The surface this binder covers is made of strands, a helical stretch and nearby loops on an SPFH domain-containing protein from Reichenbachiella sp. The binder is a nanobody, numbered sequentially along its chain rather than by an antibody scheme. All structures and outcomes here are computed, and none has been measured.

Target: MQRITIQEGTIGLVFRNGEFSRTISEGTYWIFPFETVVQFEKDNRVGAHPVSDAWVQKRIQAVHQSLLSK

Starting nanobody: QVQLQESGGGLVQAGGSLRLSCAASGHTSNIDAVGWFRQAPGKEREFVGAIEWRGGGTSYADSVKDRFTISRDNAKNTVYLEMNNLKPEDTAVYYCAAIVVTLIGPGYATLRLYWGQGTQVTVSS

Co-folded model of the target and the binder:
């Protein structure tokens, strides 16, 4: 298991076996070896939430997939 | 810790062409991708296109496909948006955005999104 810290102003997107599992907020968490986490900064300077943008979601998925191959 | 500056905007007649630049500075080694967005007055920001930093894969919104081309100058950390056959509907403030990915540990990465300040493109009929 790995201990991770999600800092104030960020969120963690937790994936299990290639699928989105849950969002975690500021705090300290234990993450299982079959889980991956992409931490995303909540600061949205302009317009709609960038985390909901289709392009950003595709890049989050690509990052998640690259973490699995390791 | 990445700063982006757009340039190359201006006034152009319909049917004309324009090339925008997005210069990245700071800690650019971890850039994953750069995208272009635009926002017209009273509308939501919309995706235009993007380029992957490694491999150079590109993607485009349907409304600009075959008219816009995104490229990158690896030596200058600069991404270009070449806009051809411009239409009045292309009038907007154009923004570049960088996705930066940092590996923290096994199975753990951070993703940050950095935005430029925007450059105005106006297409007159």
């Amino acid at each position: 298991m790995q201990r991770i810290t999600i800092q104030e102003g960020t969120i963690g997107l937790v994936f299990r076996n290639g699928e989105f599992s849950r969002t975690i907020s500021e705090g300290t968490y234990w993450i299982f070896p079959f889980e991956t986490v992409v931490q995303f900064e909540k600061d949205n300077r302009v317009g709609a939430h960038p985390v909901s943008d289709a392009w950003v979601q595709k890049r989050i998925q690509a990052v998640h997939q690259s973490l699995l191959s390791k | 810790q990445v700063q982006l500056q757009e340039s190359g905007g201006g006034l152009v007649q319909a049917g004309g062409s324009l090339r925008l630049s997005c210069a990245a500075s700071g800690h650019t080694s971890n850039i994953d991708a750069v995208g272009w967005f635009r926002q017209a007055p009273g509308k939501e920001r919309e995706f235009v296109g993007a380029i992957e930093w490694r491999g150079g894969g590109t993607s485009y919104a349907d409304s600009v496909k075959d008219r816009f081309t995104i490229s990158r100058d690896n030596a200058k950390n600069t991404v270009y948006l070449e806009m051809n056959n411009l239409k009045p509907e292309d009038t907007a403030v154009y923004y570049c955005a960088a996705i930066v990915v940092t590996l923290i540990g096994p199975g753990y990465a951070t993703l940050r999104l950095y935005w430029g300040q925007g450059t105005q493109v106006t297409v007159s009929s």

Problem: Is this binder improved by p.Gly35Arg (CDR1), p.Ala50Gly (CDR2) and p.Tyr108Gln (CDR3)?

Solution: It appears not; predicted binding worsens. Originally, binder Gly35 grazes target Trp55 and Ala50 rests against it, while Tyr108 lies on target Ile4 and Val37 and hydrogen-bonds to Gln39 and the Thr5 backbone. The variant cannot be placed reliably, so the cause stays open.

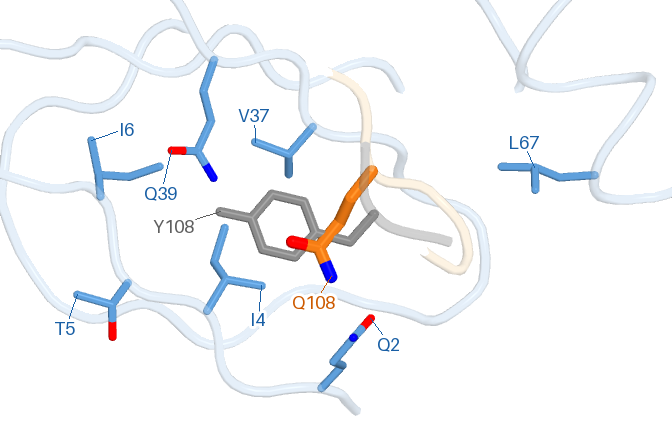
Binder p.Tyr108Gln near target Ile4, Thr5, Val37 and Gln39, with the old side chain gray, the new orange and target residues blue. Dashes in these pictures mark polar contacts in a single prediction; the description keeps to bonds found in a majority of the models.

Problem: With p.Gly107Asp and p.Tyr108Trp in CDR3, which binds more tightly, the variant or the starting design?

Solution: The starting design, by prediction. Its Gly107 pairs backbone to backbone with target Val37. Added charge or bulk may disturb this strand edge, but the variant's position is too uncertain to tell.

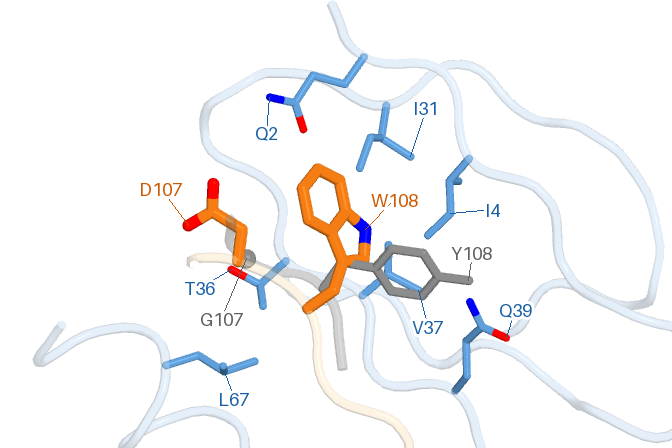
Binder p.Gly107Asp and p.Tyr108Trp near target Gln2, Ile4 and Val37.

Problem: Does p.Ala33Glu (CDR1) with p.Arg112Lys (CDR3) make a stronger binder, a weaker one, or no difference?

Solution: No appreciable difference is predicted. Where Ala33 hardly reaches the target, glutamate hydrogen-bonds to its Trp55 and forms a salt bridge with its Arg59. Lysine preserves the bridge to target Glu41. The added contacts bring no evident benefit, and neither change is kept.

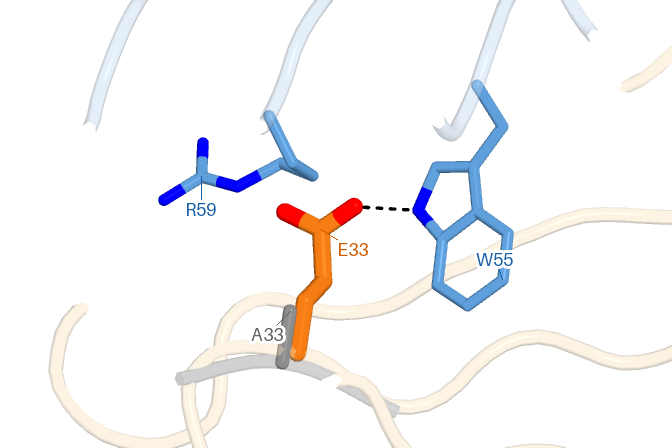
Binder p.Ala33Glu near target Trp55 and Arg59.

Problem: Is the binder improved by p.Tyr108Phe in CDR3?

Solution: It appears so; predicted binding strengthens. Removing the hydroxyl sacrifices the hydrogen bonds to target Thr5 and Gln39, but the ring now lies against Ile6 and Gln39 as well as Ile4 and Val37. This patch seems to value nonpolar contact above those bonds. The variant becomes the best design so far.

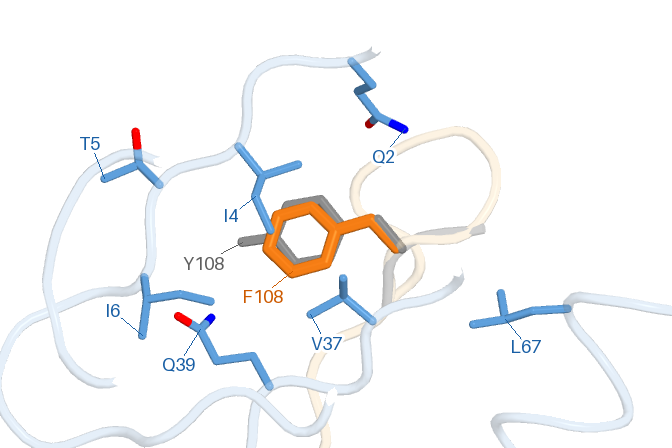
Binder p.Tyr108Phe near target Ile4, Thr5, Ile6, Val37 and Gln39.

Problem: Compare the variant carrying p.Gly105Ser and p.Thr110Ser, both in CDR3, with the best design so far: which binds more tightly?

Solution: The variant, in the prediction. Ser105 hydrogen-bonds to target Gln2, which glycine only brushes, while Ser110 loosens threonine's hydrogen-bonded hold on target Gln39. The new bond may outweigh the loss, though neither change is tested alone. Both carry forward.

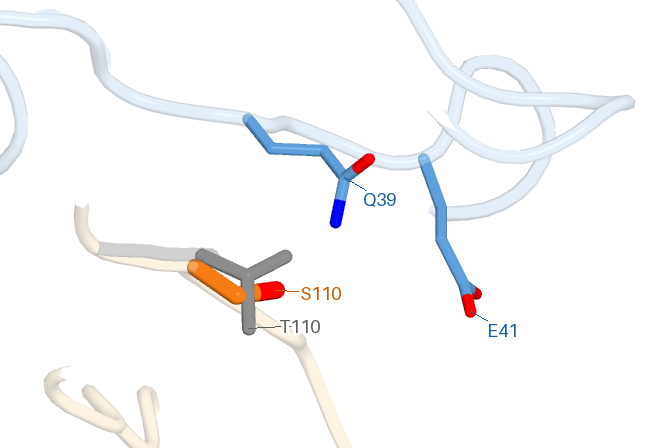
Binder p.Thr110Ser near target Gln39 and Glu41.

Problem: Where does p.Glu52Thr (CDR2) with p.Gly107Tyr and p.Leu111Trp (CDR3) belong: stronger, weaker or unchanged?

Solution: Predicted to be much weaker. Thr52 gives up a salt bridge to target Arg59. Tyr107 spreads over target Gln2 and Ile4, while binder Ser105 and Pro106 lose their bonds to Gln2. Trp111 adds target Val38 and Val63 to leucine's Phe40, Arg59 and Ile60. Larger rings touch more, but may displace useful contacts.

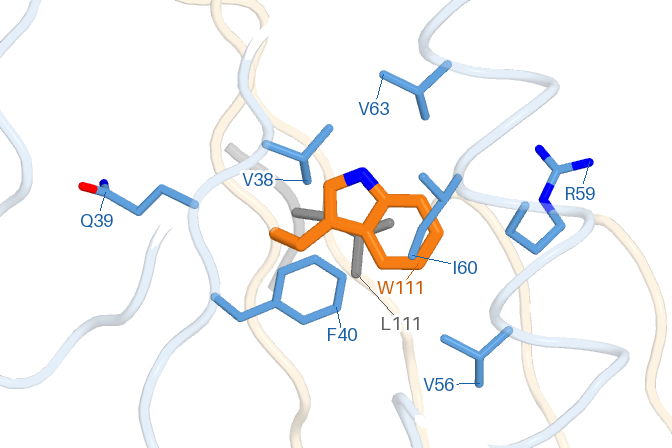
Binder p.Leu111Trp near target Val38, Phe40, Arg59, Ile60 and Val63.

Problem: Do p.Leu103Arg and p.Arg112Lys in CDR3 improve the binder?

Solution: It appears not; predicted binding stays about level. Leu103 only skims target Leu67, whereas arginine leans on it and hydrogen-bonds to Ser66. Lys112 again bridges to target Glu41, suggesting that either positive side chain serves. Neither change is adopted.

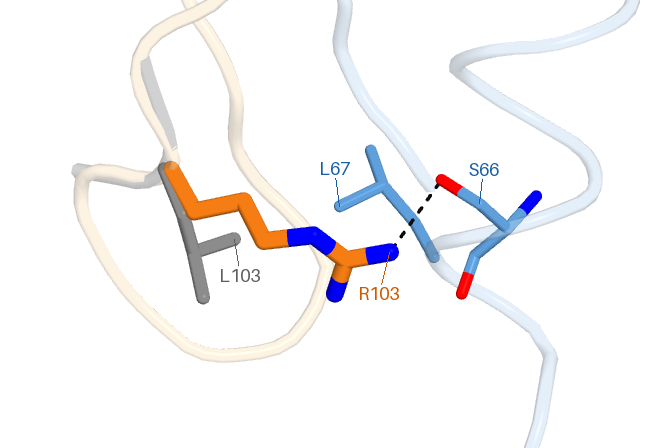
Binder p.Leu103Arg near target Ser66 and Leu67.

Problem: Which binds more tightly, the best design so far or its variant with p.Asp32Val (CDR1) and p.Leu111Glu (CDR3)?

Solution: The best design so far, by a wide predicted margin. Binder positions 32 and 52 lose their salt bridges to target Arg59. Glu111 forms its own, but leaves target Ile60 and puts a charge beside Phe40 and Val63, probably a costly place to shed water.

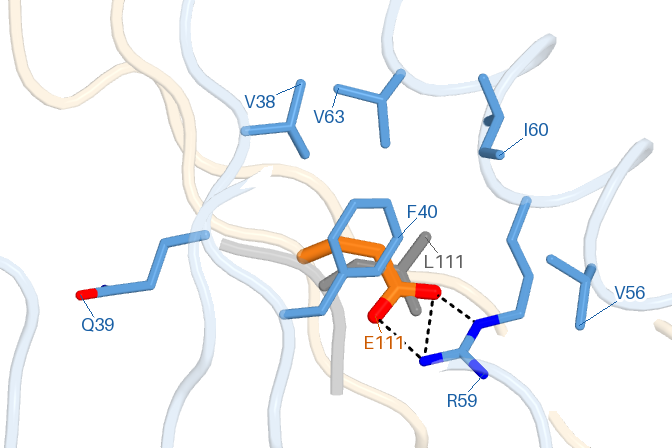
Binder p.Leu111Glu near target Phe40, Arg59, Ile60 and Val63.

Problem: Sort p.Ala33Asp (CDR1) with p.Val101Thr and p.Leu111Val (CDR3): stronger, weaker or unchanged?

Solution: Stronger, as modelled. Asp33 keeps alanine's contact with target Trp55 and takes over the Arg59 salt bridge from binder Asp32 and Glu52. Thr101, like valine, touches target Val63. Val111 trades target Arg59 and Ile60 for Val38 and Val63, retains Phe40, and extends backbone pairing from Gln39 to Glu41. Valine's liking for strands may help, but credit cannot be divided. All three changes carry forward.

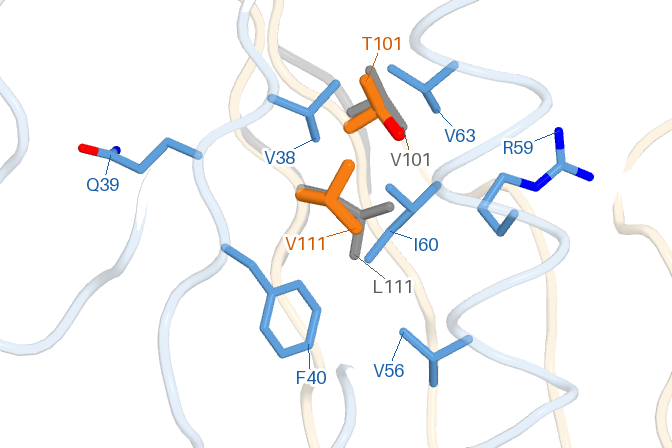
Binder p.Leu111Val and p.Val101Thr near target Val38, Phe40 and Val63.

Problem: Is the binder improved by p.Ala97Phe and p.Val111Asn in CDR3?

Solution: It appears not; predicted binding falls sharply. Phe97 meets target Trp55 as alanine does, but binder Asp33 and framework Phe37 lose that ring, perhaps through crowding. Polar Asn111 gives up target Val38, Val63 and the backbone bond to Glu41.

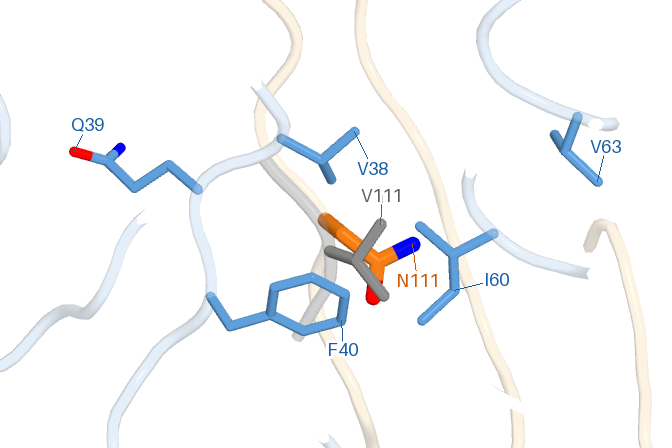
Binder p.Val111Asn near target Val38, Phe40, Ile60 and Val63.

Problem: Set p.Asp32Trp (CDR1) with p.Ile99Arg and p.Phe108His (CDR3) against the best design so far: which binds more tightly?

Solution: The best design so far is expected to, by far. The binder shifts: Trp32 spreads from target Arg59 onto Phe40 and more of the helix, while Arg99 abandons Trp55, Val56 and Arg59 for Val46 and His49. His108 loses target Ile6. Framework contacts with Trp55 vanish too, so blame is hard to assign.

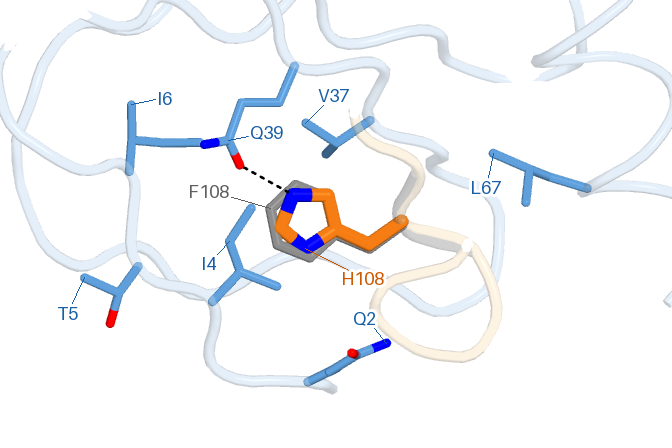
Binder p.Phe108His near target Ile4, Ile6, Val37 and Gln39.

Problem: Is a variant with p.Val34Arg (CDR1), p.Gly107Tyr and p.Phe108Leu (CDR3) stronger, weaker or unchanged?

Solution: Far weaker, by prediction. Binder position 34 stays marginal to target Trp55. With Tyr107 against target Gln2, binder Ser105 and Pro106 again lose their bonds there. Leu108 retains only target Val37, apparently covering the patch less well than a flat ring.

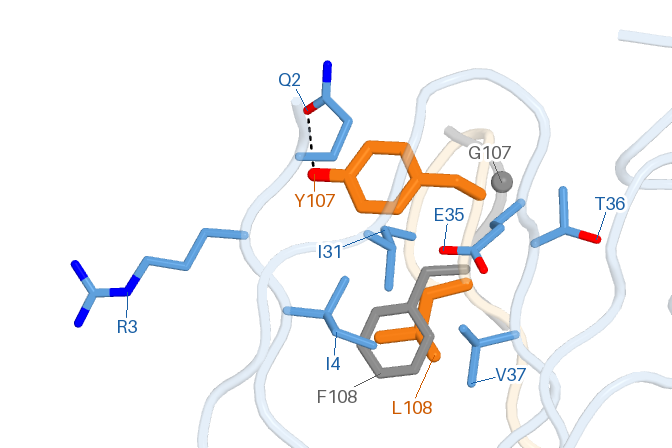
Binder p.Gly107Tyr and p.Phe108Leu near target Gln2, Ile4, Ile31 and Val37.

Problem: Does p.Ile99Tyr in CDR3 improve the binder?

Solution: It appears not; predicted binding drops steeply. Tyrosine touches the same target Trp55, Val56 and Arg59 as isoleucine, so its contacts do not explain the drop. Binder Leu113 loses target Val56, which may signal crowding.

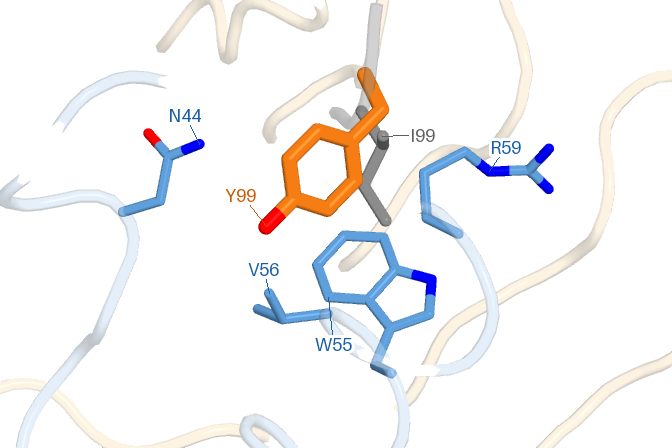
Binder p.Ile99Tyr near target Trp55, Val56 and Arg59.

Problem: With p.Asp32Val and p.Asp33Ile in CDR1, does the variant or the best design so far bind more tightly?

Solution: The best design so far has a large predicted lead. Val32 moves from target Arg59 to Val63. Ile33 touches Arg59 but cannot form a salt bridge, and binder positions 33, 97 and 99 all lose target Trp55. Removing both acids probably leaves the arginine poorly compensated.

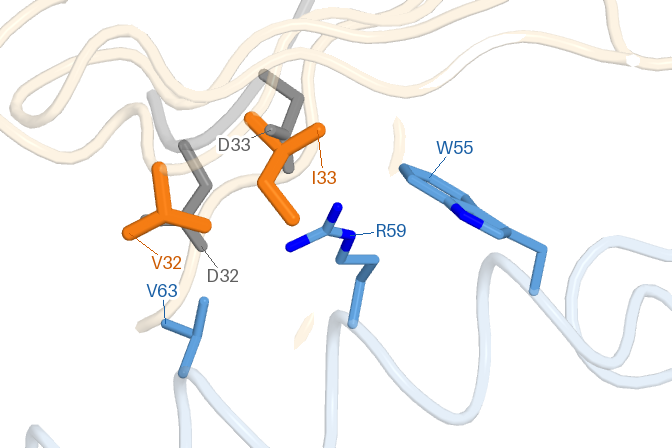
Binder p.Asp32Val and p.Asp33Ile near target Trp55, Arg59 and Val63.

Problem: Which bin takes p.Pro106Leu with p.Leu113Glu, both in CDR3: stronger, weaker or unchanged?

Solution: Weaker, and greatly so in the prediction. Beforehand, the Pro106 backbone bonds to target Gln2, and Leu113 nestles against target Pro50, Trp55 and Val56. No dependable arrangement emerges afterwards; a looser loop and a charge on a nonpolar patch are both possible causes.

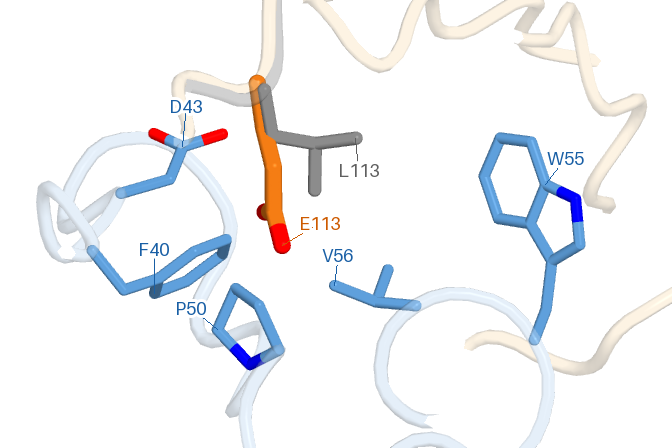
Binder p.Leu113Glu, laid onto the earlier design's pose, near target Pro50, Trp55 and Val56.

Problem: Is the binder improved by p.Val111Ala in CDR3?

Solution: It appears not; predicted binding is much poorer. The backbone bonds to target Gln39 and Glu41 survive, as does contact with Phe40, but alanine cannot reach Val38 or Val63. This lone change suggests that the side chain must fill the space between strand and helix.

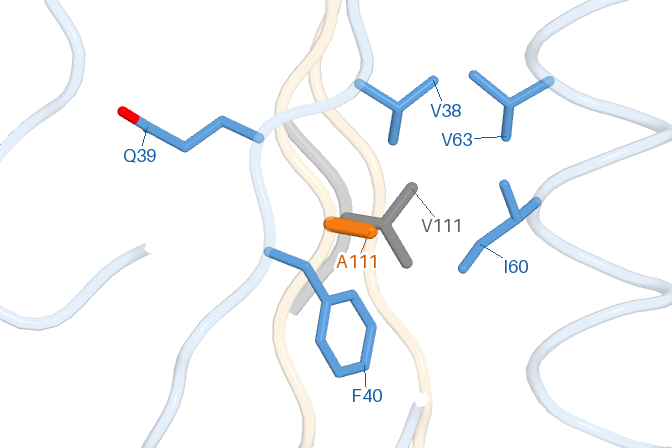
Binder p.Val111Ala near target Val38, Phe40 and Val63.

Problem: Compare p.Asp32Val and p.Asp33Tyr (CDR1) plus p.Leu113Tyr (CDR3) with the best design so far: which binds more tightly?

Solution: The best design so far, by a large computed margin. Val32 has no lasting target contact, and Tyr33 meets target Arg59 without a salt bridge. Tyr113 leaves target Pro50, Trp55 and Val56 for Phe40. Both charge pairing and nonpolar fit seem to suffer.

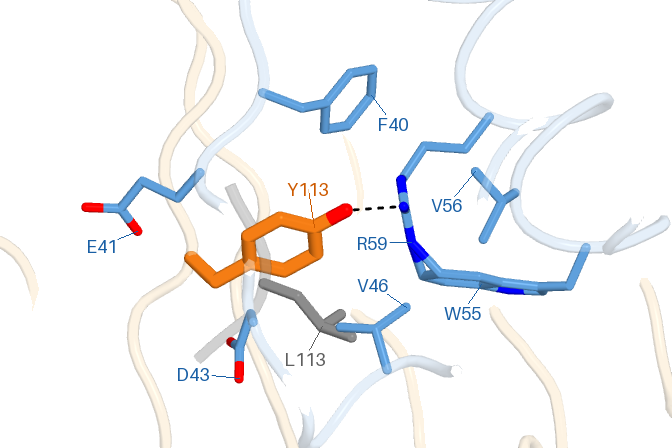
Binder p.Leu113Tyr near target Phe40, Trp55 and Val56.

Problem: Does p.Asp32Asn in CDR1 leave the binder stronger, weaker or unchanged?

Solution: Weaker, as computed. Both side chains lie against target Arg59 and are similar in size, suggesting that the negative charge helps even without a direct salt bridge. Binder Arg112 also loses some contact with target Glu41.

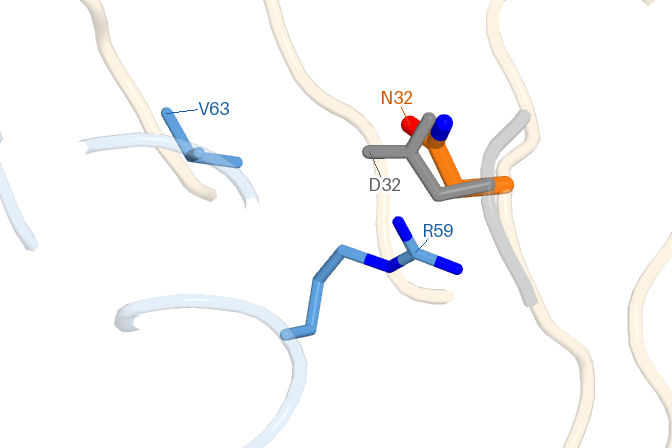
Binder p.Asp32Asn near target Arg59 and Val63.

The best design overall carries p.Ala33Asp, p.Val101Thr, p.Gly105Ser, p.Tyr108Phe, p.Thr110Ser and p.Leu111Val. It is predicted to bind far better than the start, with a confidently modelled interface in which Ser110 does hydrogen-bond to target Gln39.

Final nanobody: QVQLQESGGGLVQAGGSLRLSCAASGHTSNIDDVGWFRQAPGKEREFVGAIEWRGGGTSYADSVKDRFTISRDNAKNTVYLEMNNLKPEDTAVYYCAAIVTTLISPGFASVRLYWGQGTQVTVSS

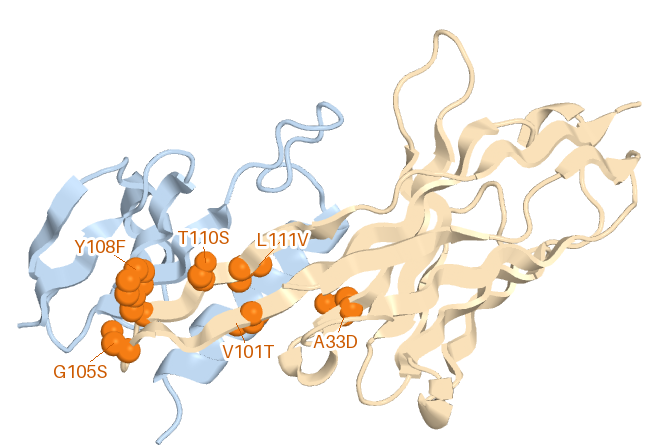
The whole final complex, with the target pale blue, the binder pale orange and side chains that differ from the start as orange spheres.

What does this target want? The predictions favor a CDR3 whose backbone pairs with target Val37, Gln39 and Glu41. Along it, they favor phenylalanine at binder 108 over target Ile4 and Ile6, valine at 111 among target Val38, Phe40 and Val63, and a positive side chain at 112 facing target Glu41. Binder Ser105 and Pro106 hold target Gln2, with glycine beside them at 107.

On the helix, the predictions favor nonpolar cover for target Trp55 and Val56 from binder Ile99 and Leu113, with Phe37, Phe47, Ala50 and Ala97 also meeting Trp55, and aspartates at binder 32 and 33 beside target Arg59. Single changes argue against tyrosine at 99, alanine at 111 and neutralizing Asp32. Combined changes warn, less directly, against bulk at 107 and polar side chains at 111 or 113.